# Editing an antibody against a Sulfuricurvum nucleotidyltransferase

The target is a nucleotidyltransferase family protein from unclassified Sulfuricurvum, possibly a single domain of it: MTKSLILNFLQQNKEMIKTKYQVKQIGLFGSYVKGLETDESDIDILVDMPSSFDNYYDLKEFLESSLQKRVDLGLIGTVREHLKEKILSEVEYVR

The starting antibody Fv, numbered sequentially along its heavy and light chains: VH: QVQLVESGGVVVQPGGSLRLSCAASGFDLDLFGLHWVRQAPGKGLEWVSLILLPADLTHYSDSVKGRFTISRDNSKNSLYLQMNSLRTEDTALYYCAKGSRFVTFSPGLDAWGQGTLVTVSS VL: QSVLTQPPSASGTPGQRVTISCSGSSAIPGRSDFNWYQHLPGTAPKLLIYSNRRRPSGVPDRFSGSKSGTSASLAISGLQSEDEADYYCAAMGRRKPTVFGGGTKLTVL

Every structure and binding outcome here is a computer prediction, not a measurement.

## Heavy CDR3 and its neighbouring loops

What does heavy Thr104Val do? The threonine only grazes target Tyr56, Asp72 and Leu73.

Result: The modelled interface improves, and this candidate becomes the parent sequence. Valine packs against Tyr56, probably because a methyl suits the ring better than a hydroxyl does. Heavy Phe105 also reaches target Tyr57 and Lys60, while heavy Asp28 and Asp30 lose target Arg80.

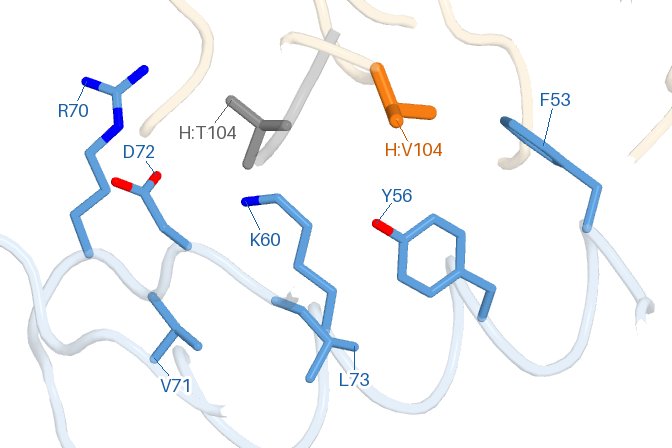
Heavy Thr104Val near Tyr56, Asp72 and Leu73, with the old side chain gray, the new one orange and target residues blue. Each close-up shows one of several predicted models, with close polar atoms joined by dashes; the description keeps to bonds found in a majority of the models.

How does heavy Asp30Ser with light Pro97Ala fare? The aspartate now has no steady partner, and the proline rests on target Phe53.

Result: This candidate is expected to be a much weaker binder, with no reliable placement on the target. Losing proline's rigid ring may matter, but the edits cannot be separated.

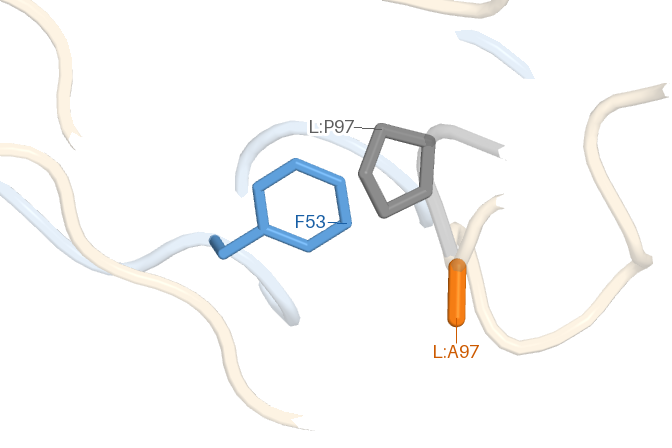
Light Pro97Ala beside Phe53, overlaid on the parent pose.

What about heavy Pro54Trp/His59Tyr with light Arg95Met? The proline touches target Gly77 and Thr78, and the histidine Phe53. The arginine packs against target Asp54 and Tyr57 and forms salt bridges to Asp54 and Asp58.

Result: The modelled interface deteriorates sharply, leaving no trustworthy pose. Tryptophan may be too bulky here, and methionine cannot pair with acids.

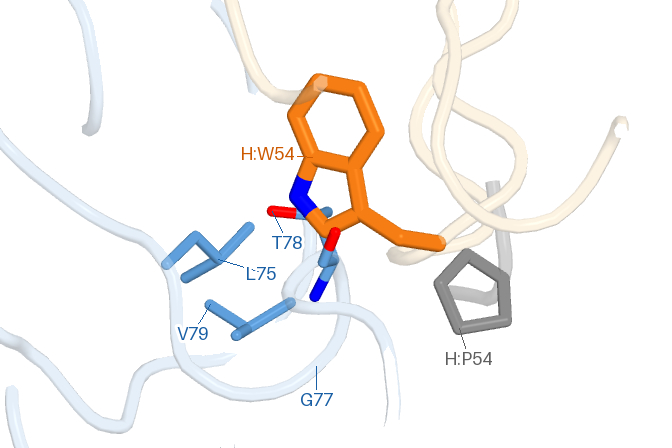
Heavy Pro54Trp near Gly77 and Thr78, overlaid on the parent pose.

Where does heavy Phe102Tyr/Phe105Met with light Pro97Glu lead? Heavy Phe102 lies against target Arg80 and Leu83, and heavy Phe105 against Phe53, Tyr56, Tyr57 and Lys60. The proline also touches Phe53.

Result: A far weaker binder is expected, and the docking is uncertain. A charge beside Phe53 is one plausible cost.

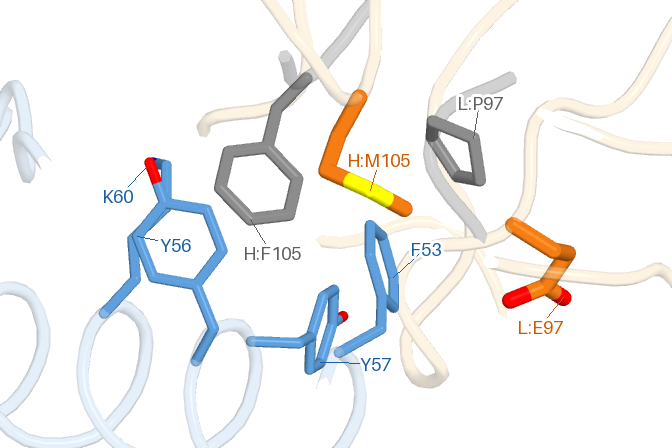
Heavy Phe105Met and light Pro97Glu near Phe53 and Tyr56, overlaid on the parent pose.

What happens with heavy Phe102Ile and light Arg31Tyr? The phenylalanine contacts target Arg80 and Leu83. The arginine lies along target Glu64 and Gln68, hydrogen bonding to the Gln68 backbone.

Result: The modelled interface deteriorates badly, and no dependable arrangement emerges. Removing a positive charge near Glu64 could contribute.

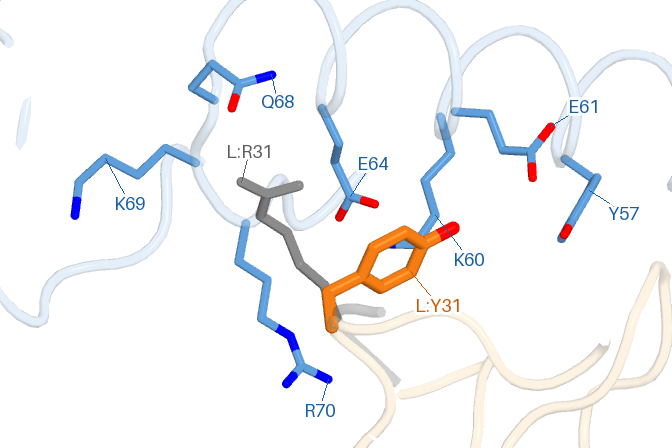
Light Arg31Tyr near Glu64 and Gln68.

And light Arg31Lys/Gly93Lys? The arginine has those same contacts, while the glycine brushes target Tyr57.

Result: This too is expected to be a much weaker binder, without a settled pose. Lysine keeps the charge but lacks arginine's broad hydrogen-bonding tip, and it may crowd the space glycine leaves open.

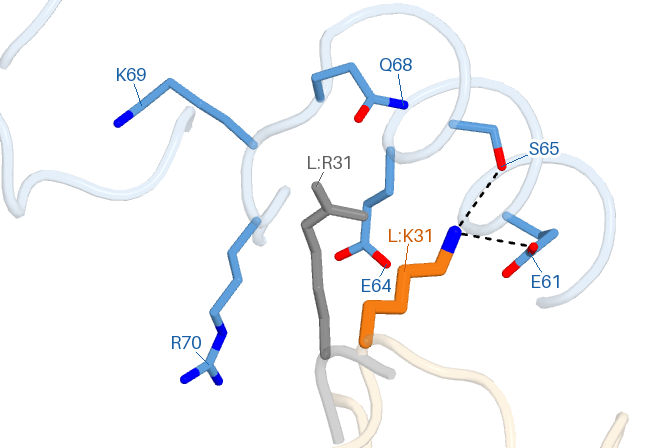
Light Arg31Lys near Glu64 and Gln68.

## Heavy CDR2 and the surface around target Phe53

What comes of heavy Leu53Gly/Leu57Phe/Phe105Ile? Heavy Leu53 skims target Thr78, and heavy Leu57 sits on Ser51, Ser52 and Phe53. Heavy Phe105 covers target Phe53, Tyr56, Tyr57 and Lys60.

Result: A stronger binder is expected, and all three edits enter the parent sequence. The pose shifts, and heavy Phe57 extends its reach to target Pro50, Tyr56 and Leu75. Heavy Ile105 packs on target Phe53, Tyr56 and Leu75, with a backbone hydrogen bond to Tyr56. Heavy Asp28 and Asp30 form salt bridges to target Arg80. The new side chains may fill the hydrophobic patch better together.

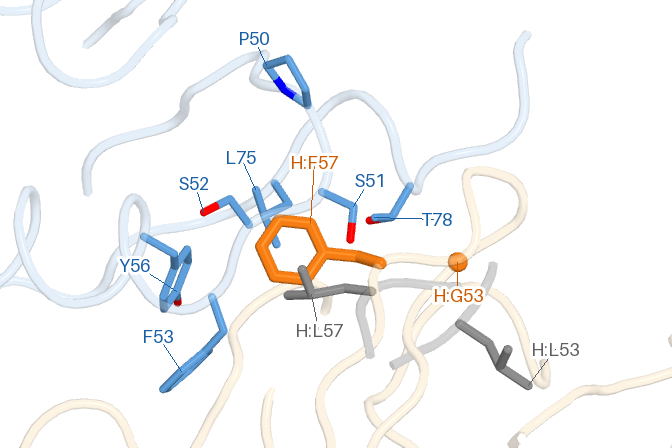
Heavy Leu57Phe/Leu53Gly near Phe53, Tyr56, Leu75 and Thr78.

What does heavy Phe57Gln do alone? The ring spans target Pro50 through Phe53, plus Tyr56 and Leu75.

Result: The modelled interface deteriorates steeply. The binder shifts, and glutamine only brushes target Gly77. A polar amide seems a poor replacement for hydrophobic packing here.

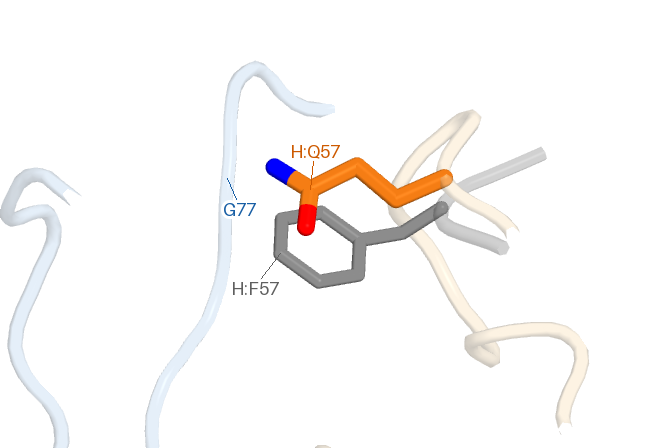
Heavy Phe57Gln near Gly77, with the parent overlaid on the new pose.

## The CDR1 loops and heavy CDR3

How does light Pro29Ser compare? The proline leans on target Tyr57 and Glu61.

Result: Predicted binding is essentially unchanged, and the parent sequence stays. Serine hydrogen bonds to Glu61, perhaps offsetting the lost packing. Light Arg94 takes over the target Asp58 salt bridge from light Arg95.

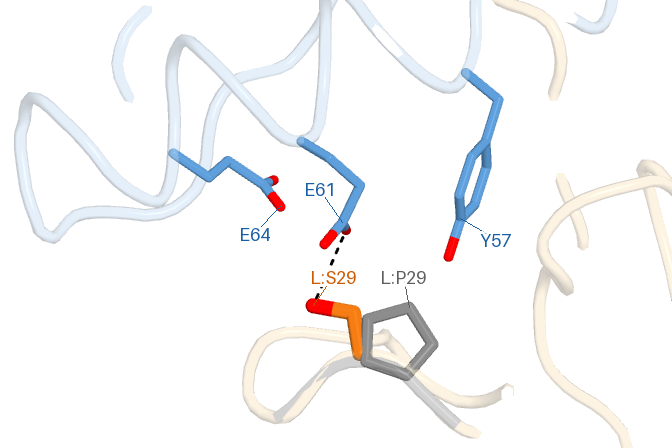
Light Pro29Ser near Tyr57 and Glu61.

What about heavy Val103Leu with light Arg31Asn? The valine touches target Val79 and makes a backbone hydrogen bond with Leu75. The arginine runs along target Gln68, Lys69 and Arg70, hydrogen bonding to Gln68 and Arg70.

Result: This candidate is expected to be a weaker binder. Leucine keeps the backbone bond and packs on target Leu46. Asparagine bonds to target Glu64, but is probably too short to replace arginine's contacts.

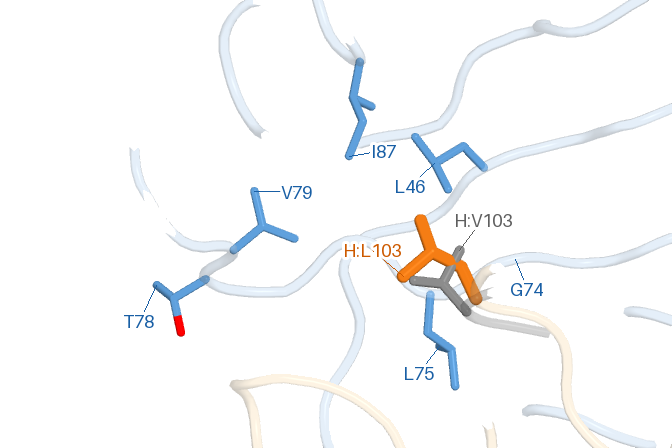
Heavy Val103Leu near Leu46, Leu75 and Val79.

How does heavy Leu31Val/Arg101Gln turn out? The leucine packs against target Val79 and Leu83, and the arginine pairs with Asp72.

Result: The modelled interface deteriorates. Valine meets target Arg80 instead, glutamine finds no steady partner, and the heavy CDR3 backbone bonds to target Leu75 and Tyr56 disappear. Both shorter reach and lost charge could be responsible.

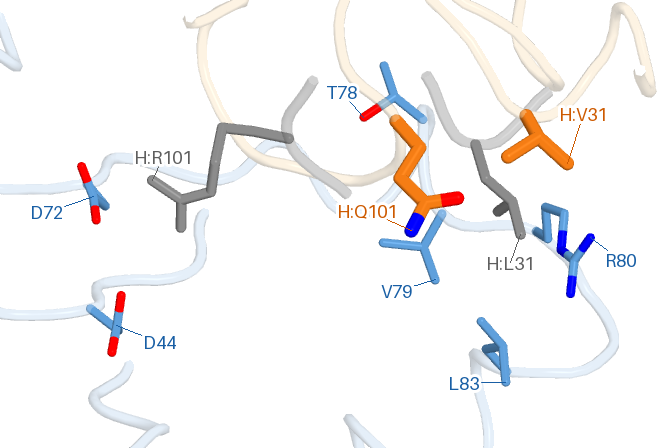
Heavy Leu31Val/Arg101Gln near Asp72, Arg80 and Leu83.

What follows from heavy Leu29Phe/Thr58Ile with light Arg31Asn? The leucine has no steady contact, the threonine's backbone bonds to target Ser51, and the arginine lines Gln68 through Arg70.

Result: A weaker binder is expected. Neither new heavy residue holds a contact, and asparagine meets target Glu61 and Glu64. Giving up the Ser51 bond and arginine's reach may outweigh those gains.

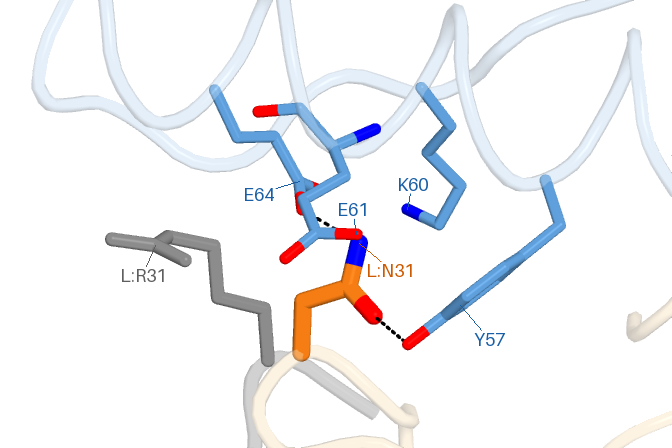
Light Arg31Asn near Glu61 and Glu64, with the parent overlaid on the new pose.

## The heavy loops along target Leu75 to Arg80

What does heavy Leu52Met/Pro54Gly do? Both original residues rest against target Thr78.

Result: The modelled interface improves, making this the parent sequence. Methionine packs on target Leu75, and glycine forms a backbone-to-backbone hydrogen bond with Thr78, perhaps helped by its flexibility and by an amide hydrogen that proline lacks. Heavy Asp28 gains target His82 and heavy Asp30 gains Leu83, though heavy Arg101 loses Asp72.

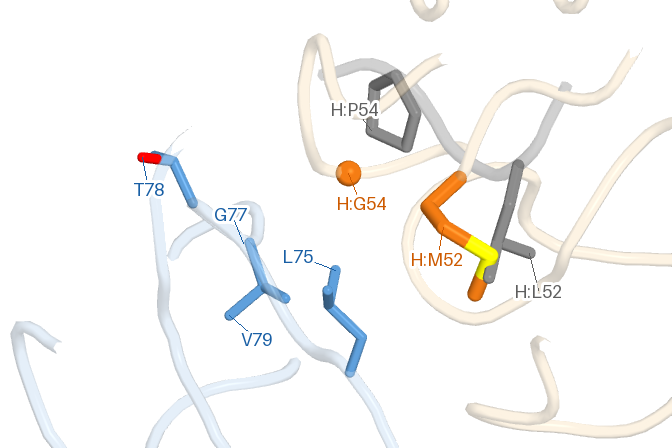
Heavy Leu52Met/Pro54Gly near Leu75 and Thr78.

How about heavy Asp56Val/Phe57Trp with light Arg95Gly? The aspartate's backbone bonds to target Ser51, and the phenylalanine covers Ser51 through Phe53, Tyr56 and Leu75. The arginine engages target Asp54, Tyr57 and Asp58.

Result: This candidate is expected to be a far weaker binder. The pose moves, and tryptophan touches target Ser51, Leu75 and Thr78 but misses Phe53 and Tyr56. Valine and glycine contribute little contact. Lost aromatic packing and salt bridges are both plausible causes.

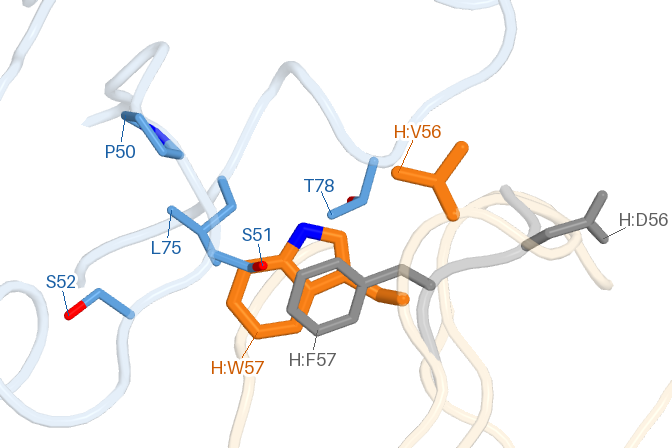
Heavy Asp56Val/Phe57Trp near Ser51, Leu75 and Thr78, with the parent overlaid on the new pose.

What happens with heavy Leu29Phe/Asp30Gly and light Arg31Lys? The leucine grazes target Arg80. The aspartate packs on target Val79, Arg80 and Leu83 and forms a salt bridge to Arg80, while the arginine pairs with Glu64 and bonds to Arg70.

Result: The modelled interface deteriorates greatly. The new heavy residues have no steady partners, and lysine merely skims target Glu64 and Ser65. Losing charge pairs on both chains likely hurts.

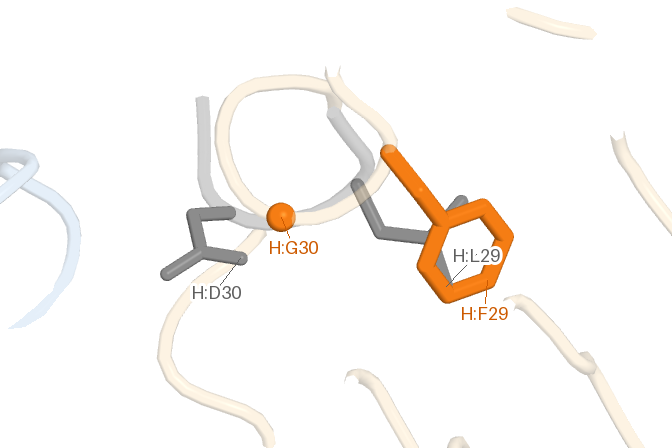
Heavy Leu29Phe/Asp30Gly, with the parent overlaid on the new pose and no target residue close enough to draw.

Where does heavy Ala55Gly/Phe102Pro lead? The alanine brushes target Leu75 and Gly77. The phenylalanine nestles among target Phe29, Leu46, Gly74, Ile76 and Ile87, with a backbone bond to Leu75.

Result: The modelled interface holds about level, and the parent sequence is kept. Neither new residue makes steady contact. In a shifted pose, heavy Arg101 regains target Asp72, but the contacts do not fully explain why losing the ring costs so little.

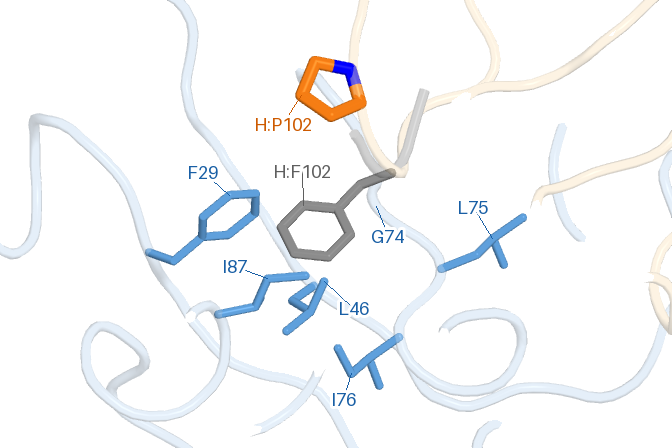
Heavy Phe102Pro near Phe29, Leu46, Ile76 and Ile87.

What comes of heavy Phe57Gly with light Arg95Met? The phenylalanine covers the patch around target Phe53, and the arginine bridges Asp54 and Asp58.

Result: A much weaker binder is expected. The pose shifts, glycine has no lasting contact, and methionine only grazes Phe53. The pair probably strips away both a hydrophobic and an electrostatic anchor.

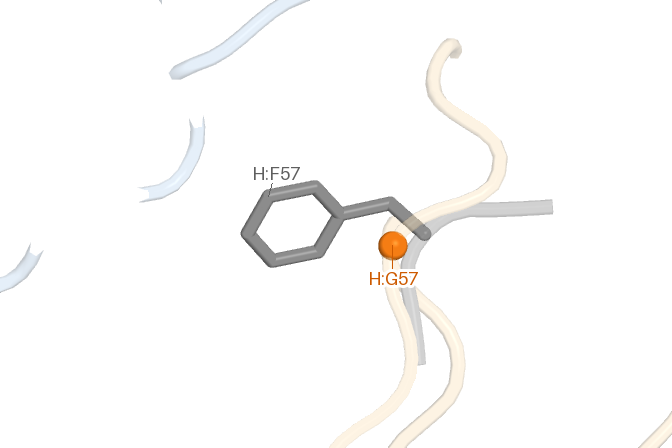
Heavy Phe57Gly, with the parent overlaid on the new pose and no target residue close enough to draw.

## What this target wants

The best design carries heavy Leu52Met/Leu53Gly/Pro54Gly/Leu57Phe/Thr104Val/Phe105Ile. It has a confidently modelled interface and is expected to be a much stronger binder than the starting antibody.

Its sequence is: VH: QVQLVESGGVVVQPGGSLRLSCAASGFDLDLFGLHWVRQAPGKGLEWVSLIMGGADFTHYSDSVKGRFTISRDNSKNSLYLQMNSLRTEDTALYYCAKGSRFVVISPGLDAWGQGTLVTVSS VL: QSVLTQPPSASGTPGQRVTISCSGSSAIPGRSDFNWYQHLPGTAPKLLIYSNRRRPSGVPDRFSGSKSGTSASLAISGLQSEDEADYYCAAMGRRKPTVFGGGTKLTVL

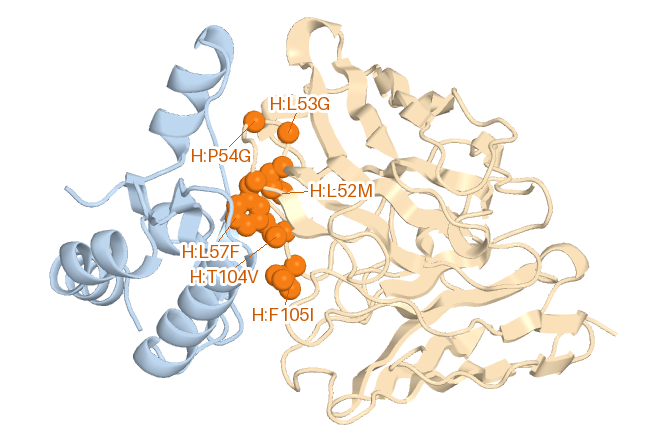
The final complex, with the target pale blue, the binder pale orange and changed side chains as orange spheres.

The predictions favor hydrophobic side chains over target Phe53, Tyr56 and Leu75: heavy Phe57, Val104, Ile105 and Met52, with light Pro97 alongside. Single edits directly support only heavy Val104 and Phe57. Heavy Gly54 fits a close backbone approach to target Thr78.

Around that core, they favor complementary charges: heavy Asp28 and Asp30 at target Arg80, light Arg95 at Asp54 and Asp58, and light Arg31 at Glu64. Light position 29 accepts proline or serine, and heavy Phe102 appears less essential than its packing suggests.

The predictions argue against a polar residue such as glutamine at heavy 57. They also caution against replacing heavy Asp30 or light Arg31, Arg95 or Pro97: every candidate that does so is predicted to bind more weakly, although each carries other edits too.